# Fitting a two-helix minibinder to a Capnocytophaga DUF6633 protein

The site on this DUF6633 family protein from Capnocytophaga posed a mixed chemical problem. Its helices presented leucine, methionine, valine and aromatic side chains among glutamates, lysines and an arginine, so a binder had to cover greasy surface while accommodating the charges beside it. The structures and binding effects described here, however plausible, were computed and not measured.

Target sequence: MQNDKPAAAQTQSIATASREKYLKLYNPNKCLQFVHKLKSVSDAINAQAPTVAQIKRNCGEEFTHSLLMAWLVYLNEILGLKNPMSESQIQLCATHILKEFNYLKFSDLSLLFNRIITGQYGEFYESLSIAKVLTFFREYDKERTEIAVDEAERQHNEFRYQEVKNENPKDFFKRQIKKIYR

Starting binder, 67 residues: MRSPRLRRRRRLLEEAFIEELSRLFDQFEKAARSGNSDGARRLVRRFVRLMRRVFREALDDDDDDEF

Modelled complex:
């Protein structure tokens, strides 16, 4: 009797707490305040931020879709273009992002959106569209994929050196985390 | 180090953001579960207007207060 119901109640309570946590931590205004700490795509890949897919798993598709819409609304407001995305375009764009880019972390979104805002993918003068936004996602994703492959090869080589020296991989991983957290 | 403007801005975002988003999210879930597509579209419009207001206020405070 004691153990059968607490798991279900904990799961529902964890989902509610996760929703409030994600609203507080991963809204665009908060994330972009701290984007200066992300100096490279490698930083975004290695950051301790959830992926879009992880938020969807923890909080559901509708919450995640709404959070992505909030990011697109923020982009509209901060760019101040004559022809920003409409409400229907924001809704549809968020659907495509959720479907096609759910492996990106919110650290990736922060860096990508900062690059859009600062003109690193080209300048805007009049309008923003779904196609333009998705093109920015694809450009970022190309760079991210190349860097992720390079990082995986480097980490693989480090594990091989550790196996040769009989080092415990968990201890190696703990040391790398401690170097990041000084 | 911290300024009163940063504390005020953070408080406004958290209070409006959490309260209004939570309310709209609950309504959005109800509309989605019931298959009410017209209701869901109206809620999307309200959501976008709310987010526009919240972010415009946050951005205007930065623009007005930055030197």
């Amino acid at each position: 009797m004691q153990n059968d119901k607490p798991a279900a109640a904990q799961t529902q309570s964890i989902a509610t707490a996760s929703r409030e946590k994600y609203l507080k931590l991963y809204n665009p205004n908060k994330c972009l305040q701290f984007v200066h700490k992300l100096k490279s795509v490698s930083d975004a890949i290695n950051a301790q931020a959830p992926t879009v897919a992880q938020i969807k798993r923890n909080c559901g598709e509708e919450f995640t879709h709404s959070l992505l819409m909030a990011w697109l609304v923020y982009l509209n407001e901060i760019l101040g273009l004559k022809n920003p995305m409409s409400e229907s375009q924001i809704q549809l764009c968020a659907t495509h992002i959720l479907k096609e880019f759910n492996y990106l972390k919110f650290s990736d979104l922060s860096l990508l959106f900062n690059r859009i805002i600062t003109g690193q993918y080209g300048e805007f003068y009049e309008s923003l569209s779904i196609a333009k936004v998705l093109t920015f996602f694809r450009e970022y994703d190309k760079e991210r994929t190349e860097i992720a492959v390079d990082e995986a090869e480097r980490q693989h080589n480090e594990f091989r050196y550790q196996e040769v020296k009989n080092e415990n991989p968990k201890d190696f991983f703990k040391r790398q985390i401690k170097k990041i957290y000084r | 180090m911290r300024s009163p403007r940063l504390r005020r801005r953070r408080r406004l975002l958290e209070e409006a953001f959490i309260e209004e988003l939570s309310r709209l999210f609950d309504q959005f879930e109800k509309a989605a579960r019931s298959g009410n597509s017209d209701g869901a579209r109206r809620l999307v419009r309200r959501f976008v207007r709310l987010m526009r207001r919240v972010f415009r206020e946050a951005l205007d405070d930065d623009d007005d207060d930055e030197f």

In the starting model, the binder's first helix lay against target R19, L23, K24, E62 and F63, and its second ran along the target's surface from S66 to I78, also reaching P28, E87 and Q91. Each mutant was built from the working design, meaning the best one so far, and compared with it.

## 1. R56T/L59M

For the R56T/L59M mutant, the predicted strength of binding shrank. Binder R56, on the second helix, had formed a salt bridge with target E77, while L59 had rested against target Y74, E77 and I78. The mutant could not be placed reliably. Threonine removed a charge and methionine added flexibility, and either might have been responsible.

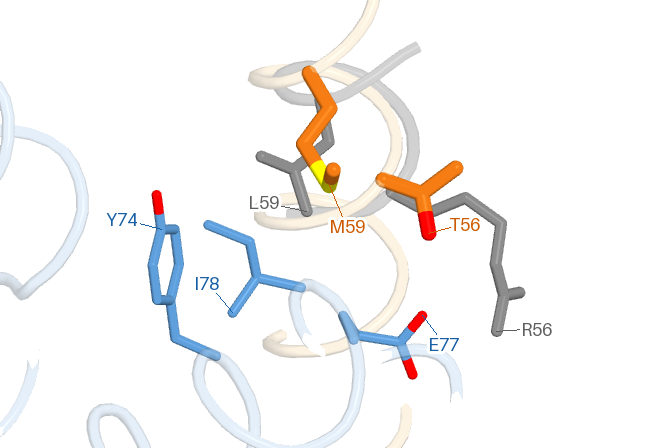
R56T/L59M overlaid on the earlier pose near target Y74, E77 and I78, with old side chains gray, new ones orange and target residues blue. Each close-up shows one of several predicted models, with close polar atoms joined by dashes; the text follows the consensus of the predictions, so the two can differ.

## 2. V48I/F55A

In the calculations, V48I/F55A appeared to compromise binding. On the binder's second helix, V48 had touched target V73 and E87, and F55 had spanned target P28, A70, V73 and Y74. No dependable pose emerged. Alanine could hardly have covered the same hydrophobic patch as a phenyl ring, although the isoleucine might also have contributed.

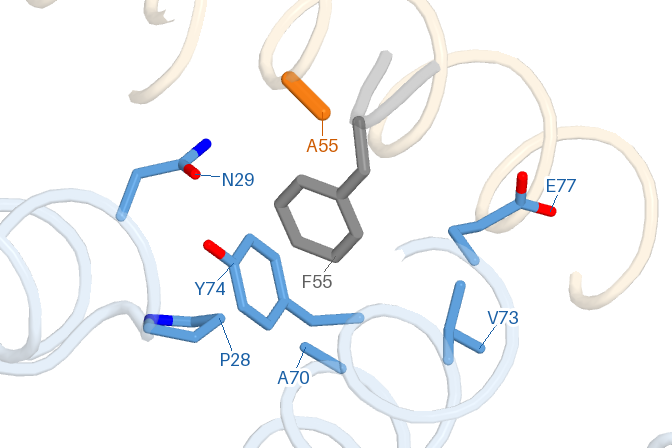
F55A near target P28, A70, V73 and Y74.

## 3. V48L

The V48L mutant's modelled grip on the target was tighter than before. Leucine kept valine's contact with target E87 but exchanged V73 for M69, while binder R45 stopped packing against E87. Leucine branches farther from the backbone and suits helices better, which may have helped it settle against the methionine. V48L entered the working design.

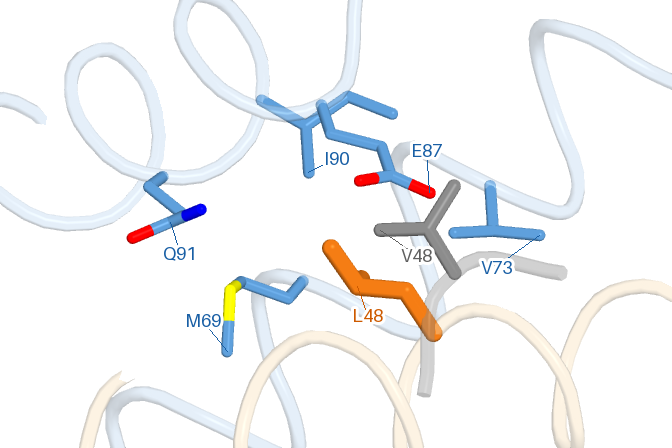
V48L among target M69, V73, E87, I90 and Q91.

## 4. L59E

According to the model, L59E probably impaired recognition of the target severely. Binder L59 had lain against target Y74, E77 and I78, and with glutamate there the binding geometry became uncertain. The likely cost was twofold: hydrophobic cover was lost, and a negative charge arrived beside the target's own E77.

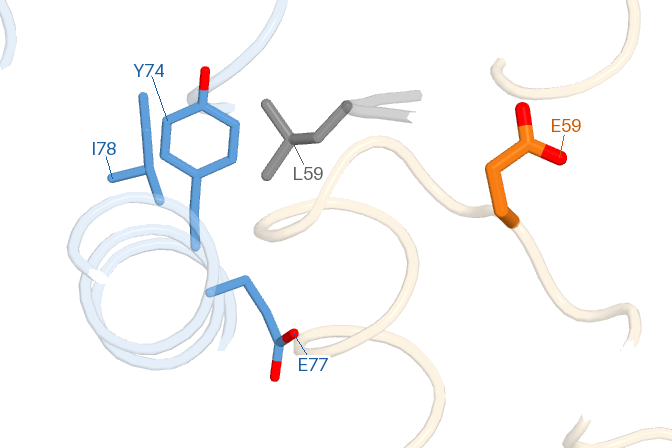
L59E overlaid on the earlier pose beside target Y74, E77 and I78.

## 5. R8M/L59V

Judged against the working design, R8M/L59V conferred diminished predicted binding. Binder position 8, on the first helix, made no consistent contact as either residue. Of leucine's three target partners, valine kept only I78, although binder F55 picked up target E77. Valine's shorter reach was a plausible cause, but the two mutations were not separated.

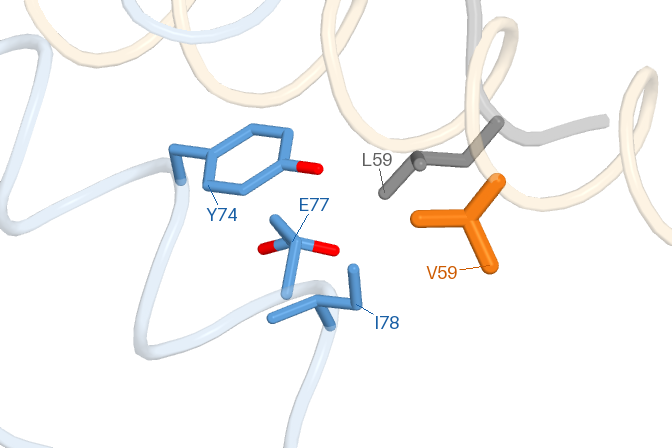
L59V with target Y74, E77 and I78.

## 6. L12E

With L12E, the computed strength of binding fell. Neither residue at this first-helix position touched the target consistently, yet binder I18 lost target E20 and binder F55 lost target A70. The effect was presumably indirect, and the contacts did not reveal its origin.

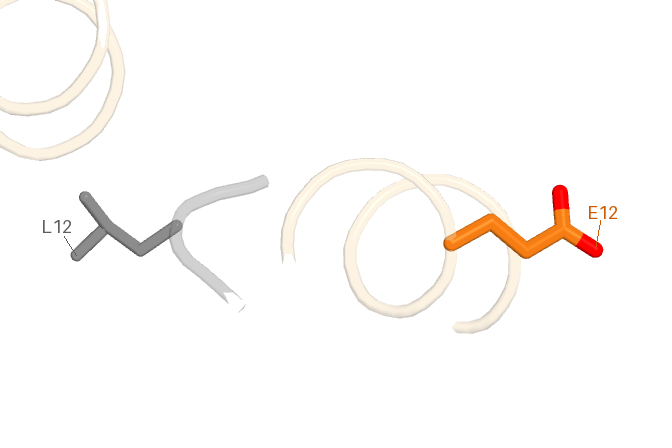
L12E, with the old binder overlaid on the new pose and no target residue close enough to draw.

## 7. R8N/R52V

In the predictions, R8N/R52V appeared to weaken binding sharply. Binder R8 had no regular partner, but R52, on the second helix, had leaned on target E77 and formed salt bridges with both E77 and E87. The mutant had no trustworthy placement. Losing a long cation between two acids was the likelier explanation, though R8N could not be excluded.

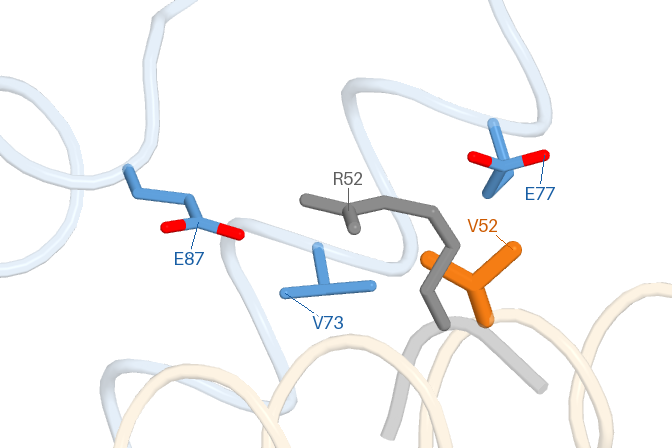
R52V near target V73, E77 and E87.

## 8. I18Y

The I18Y mutant's predicted grip was looser than before. On the binder's first helix, isoleucine had touched target E20 and L23. Tyrosine touched L23 and K24 instead and made a hydrogen bond to N27. That bond brought no net benefit, perhaps because the large, flat ring fitted less well than a compact aliphatic group.

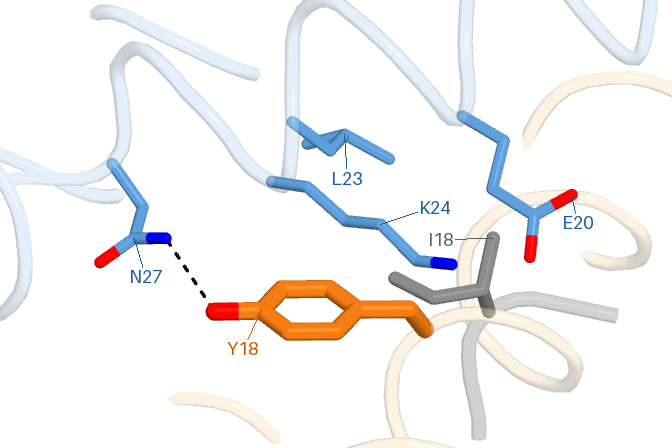
I18Y beside target E20, L23, K24 and N27.

## 9. L21E/F47I

By the model's account, L21E/F47I probably did great harm to recognition. Binder L21, on the first helix, had met target L23, and F47, on the second, had covered target S66 and M69. The mutant's position was unresolved. A carboxylate against leucine and the loss of a broad ring were both credible causes.

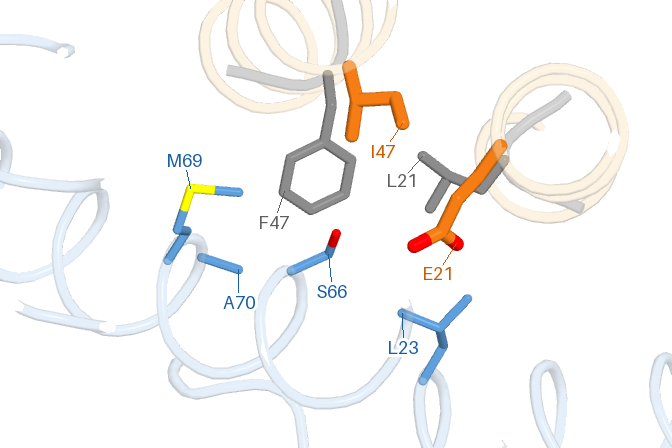
L21E/F47I overlaid on the earlier pose near target L23, S66, M69 and A70.

## 10. R56Q/L59R

Relative to the working design, R56Q/L59R conferred much poorer computed binding, with no reliable arrangement of the complex. Glutamine could not reproduce binder R56's salt bridge to target E77, and arginine put a charge where L59 had covered target Y74 and I78. Moving the cation one helical turn apparently did not compensate.

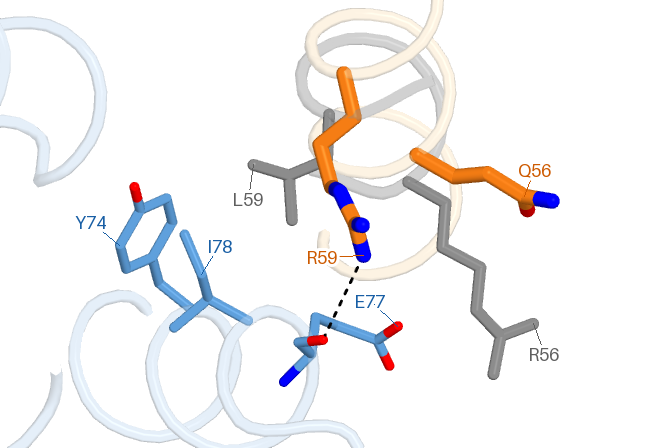
R56Q/L59R beside target Y74, E77 and I78.

## 11. F55Y

For F55Y, the expected strength of binding dropped steeply. Binder F55 had nestled among target P28, A70, V73 and Y74, and a single added hydroxyl left the model unable to settle on a pose. The patch probably offered neither room nor a hydrogen-bonding partner for that group.

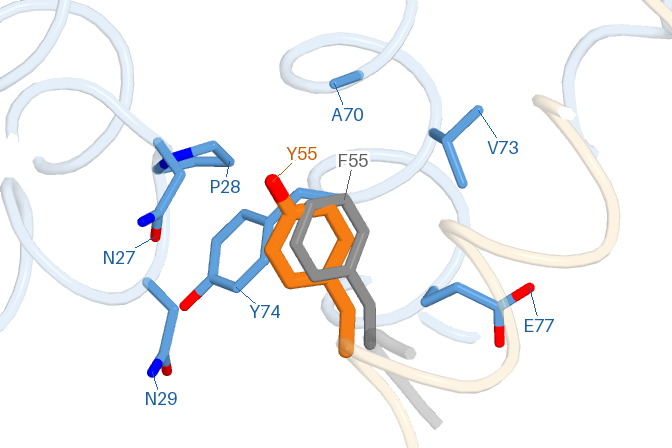
F55Y amid target N27, P28, N29, A70, V73 and Y74.

## 12. F25Y/R52K

Computationally, F25Y/R52K appeared to undermine binding badly. Binder F25, on the first helix, had touched target R19, F63 and S66, while R52 had bridged target E77 and E87. No convincing pose was found. Both mutations looked conservative, but tyrosine might have buried a hydroxyl, and lysine lacks arginine's broad, forked head.

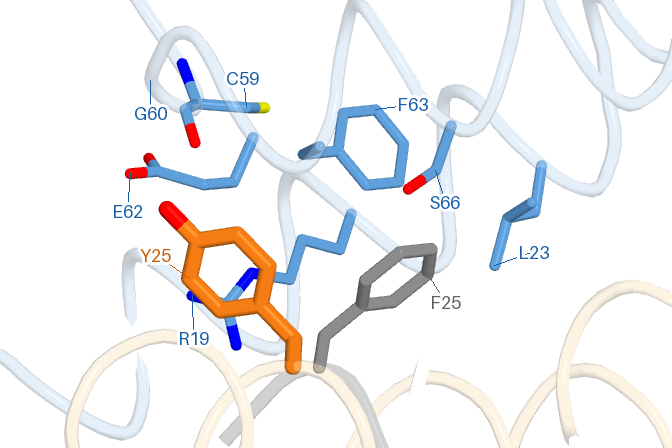
F25Y overlaid on the earlier pose near target R19, L23, E62, F63 and S66.

## 13. L24F/F25I

The L24F/F25I mutant's modelled grip was far tighter than before. Binder L24 had lacked a consistent contact, whereas F24 reached target S66. Isoleucine at 25 kept target F63 but gave up R19 and S66, and binder F17 newly engaged target L23, N27 and A70. Shifting the ring by one position may have let the first helix seat more fully. Neither mutation was tested alone, and both were carried forward.

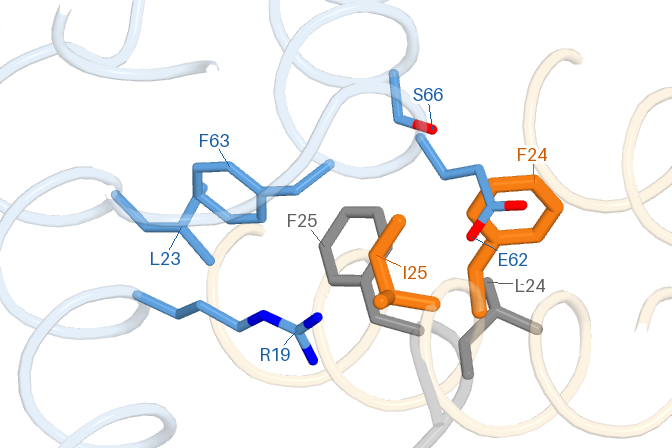
L24F/F25I facing target R19, L23, E62, F63 and S66.

## 14. S22Y

In the model, S22Y probably impaired recognition. Serine, on the binder's first helix, had only grazed target L23. Tyrosine lay against target T16, R19 and E20 and hydrogen-bonded to the backbone of T16 and E20. Binder L21, R45 and L48 also gained contacts, while binder D26 lost its salt bridge to target R19. The mostly richer contacts did not readily explain the decline.

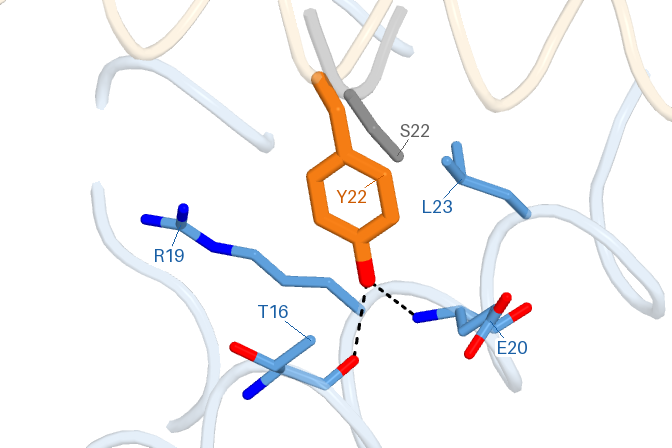
S22Y beside target T16, R19, E20 and L23.

## 15. I18N

Compared with the working design, I18N conferred greatly diminished predicted binding. Binder I18 now rested on target E20, L23 and K24, and asparagine left the pose undetermined. A short polar amide was probably a poor match for leucine and the hydrocarbon stems of the two charged residues.

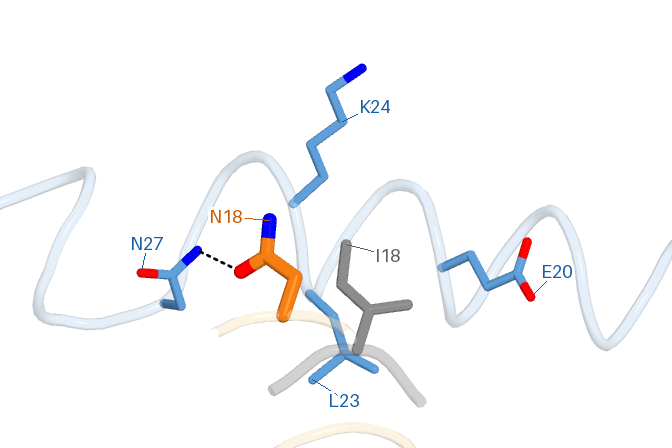
I18N near target E20, L23, K24 and N27.

## 16. E14Q

With E14Q, the predicted strength of binding fell sharply. Binder E14, on the first helix, had formed a salt bridge with target K30, whereas glutamine merely brushed target K24 and N27. Binder L21 lost target F63, although binder E29 and R45 gained packing with target E62 and E87, respectively. Since glutamine is nearly the same size, the charge was probably what mattered.

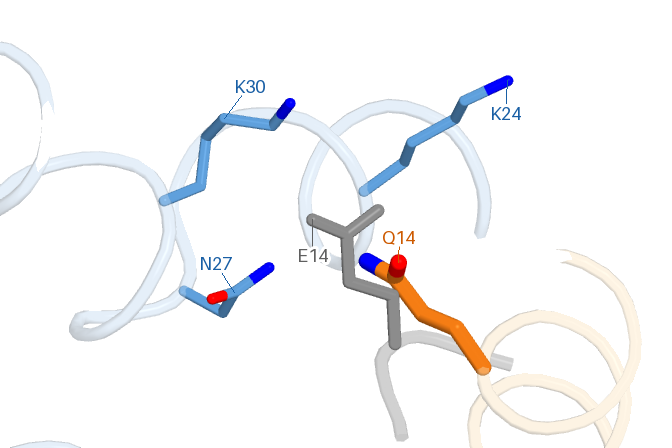
E14Q with target K24, N27 and K30.

## 17. S22L

In the calculations, S22L appeared to boost binding. Where serine had scarcely reached target L23, leucine lay against R19, E20 and L23. Binder L21 gained target S66, and binder I25 gained target E62. The salt bridge from binder D26 to target R19 vanished, as it had with tyrosine, so that loss alone could not explain their different outcomes. Leucine's smaller, aliphatic shape perhaps fitted better. S22L was kept.

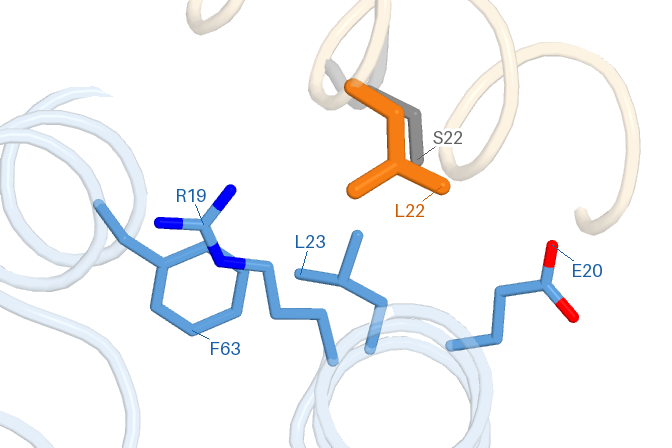
S22L beside target R19, E20, L23 and F63.

## What the target asked of a binder

The best design combined S22L/L24F/F25I/V48L and was predicted to bind far better than the starting one, with a confidently modelled interface.

Final binder: MRSPRLRRRRRLLEEAFIEELLRFIDQFEKAARSGNSDGARRLVRRFLRLMRRVFREALDDDDDDEF

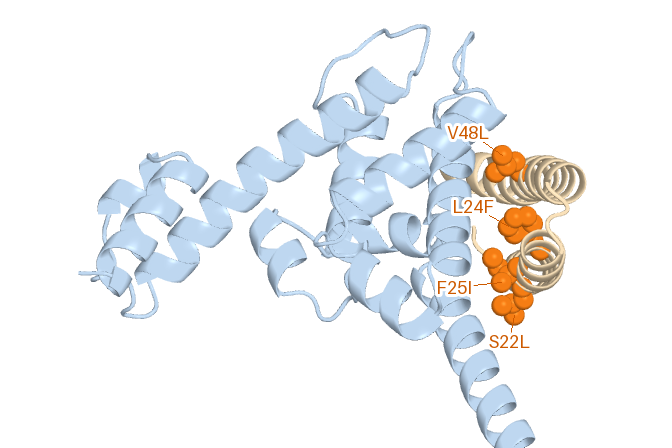
The final complex, with the target pale blue, the binder pale orange and side chains that differ from the start shown as orange spheres.

On the binder's first helix, the predictions favored a hydrophobic face: F17, I18, L21 and L22 around target L23, and the F24 and I25 pair against target S66, F63 and E62. On the second, they favored leucine at 48 against target M69, phenylalanine at 55 among target P28, A70, V73 and Y74, and leucine at 59 beside target Y74 and I78. Binder V44, F47 and M51 filled out that face, though none was tested alone.

Among the charges, the clearest predicted preference was for an acid at binder position 14, opposite target K30. Binder R52 and R56 near target E77 also seemed worth keeping, though they were only changed alongside other residues.

The predictions argued against tyrosine at binder positions 18, 22 and 55, asparagine at 18, and glutamate at 59 or even at the noncontacting position 12. Overall, they favored well-fitted nonpolar side chains flanked by complementary charges, and extra hydrogen bonds did not make up for an apparently poorer fit.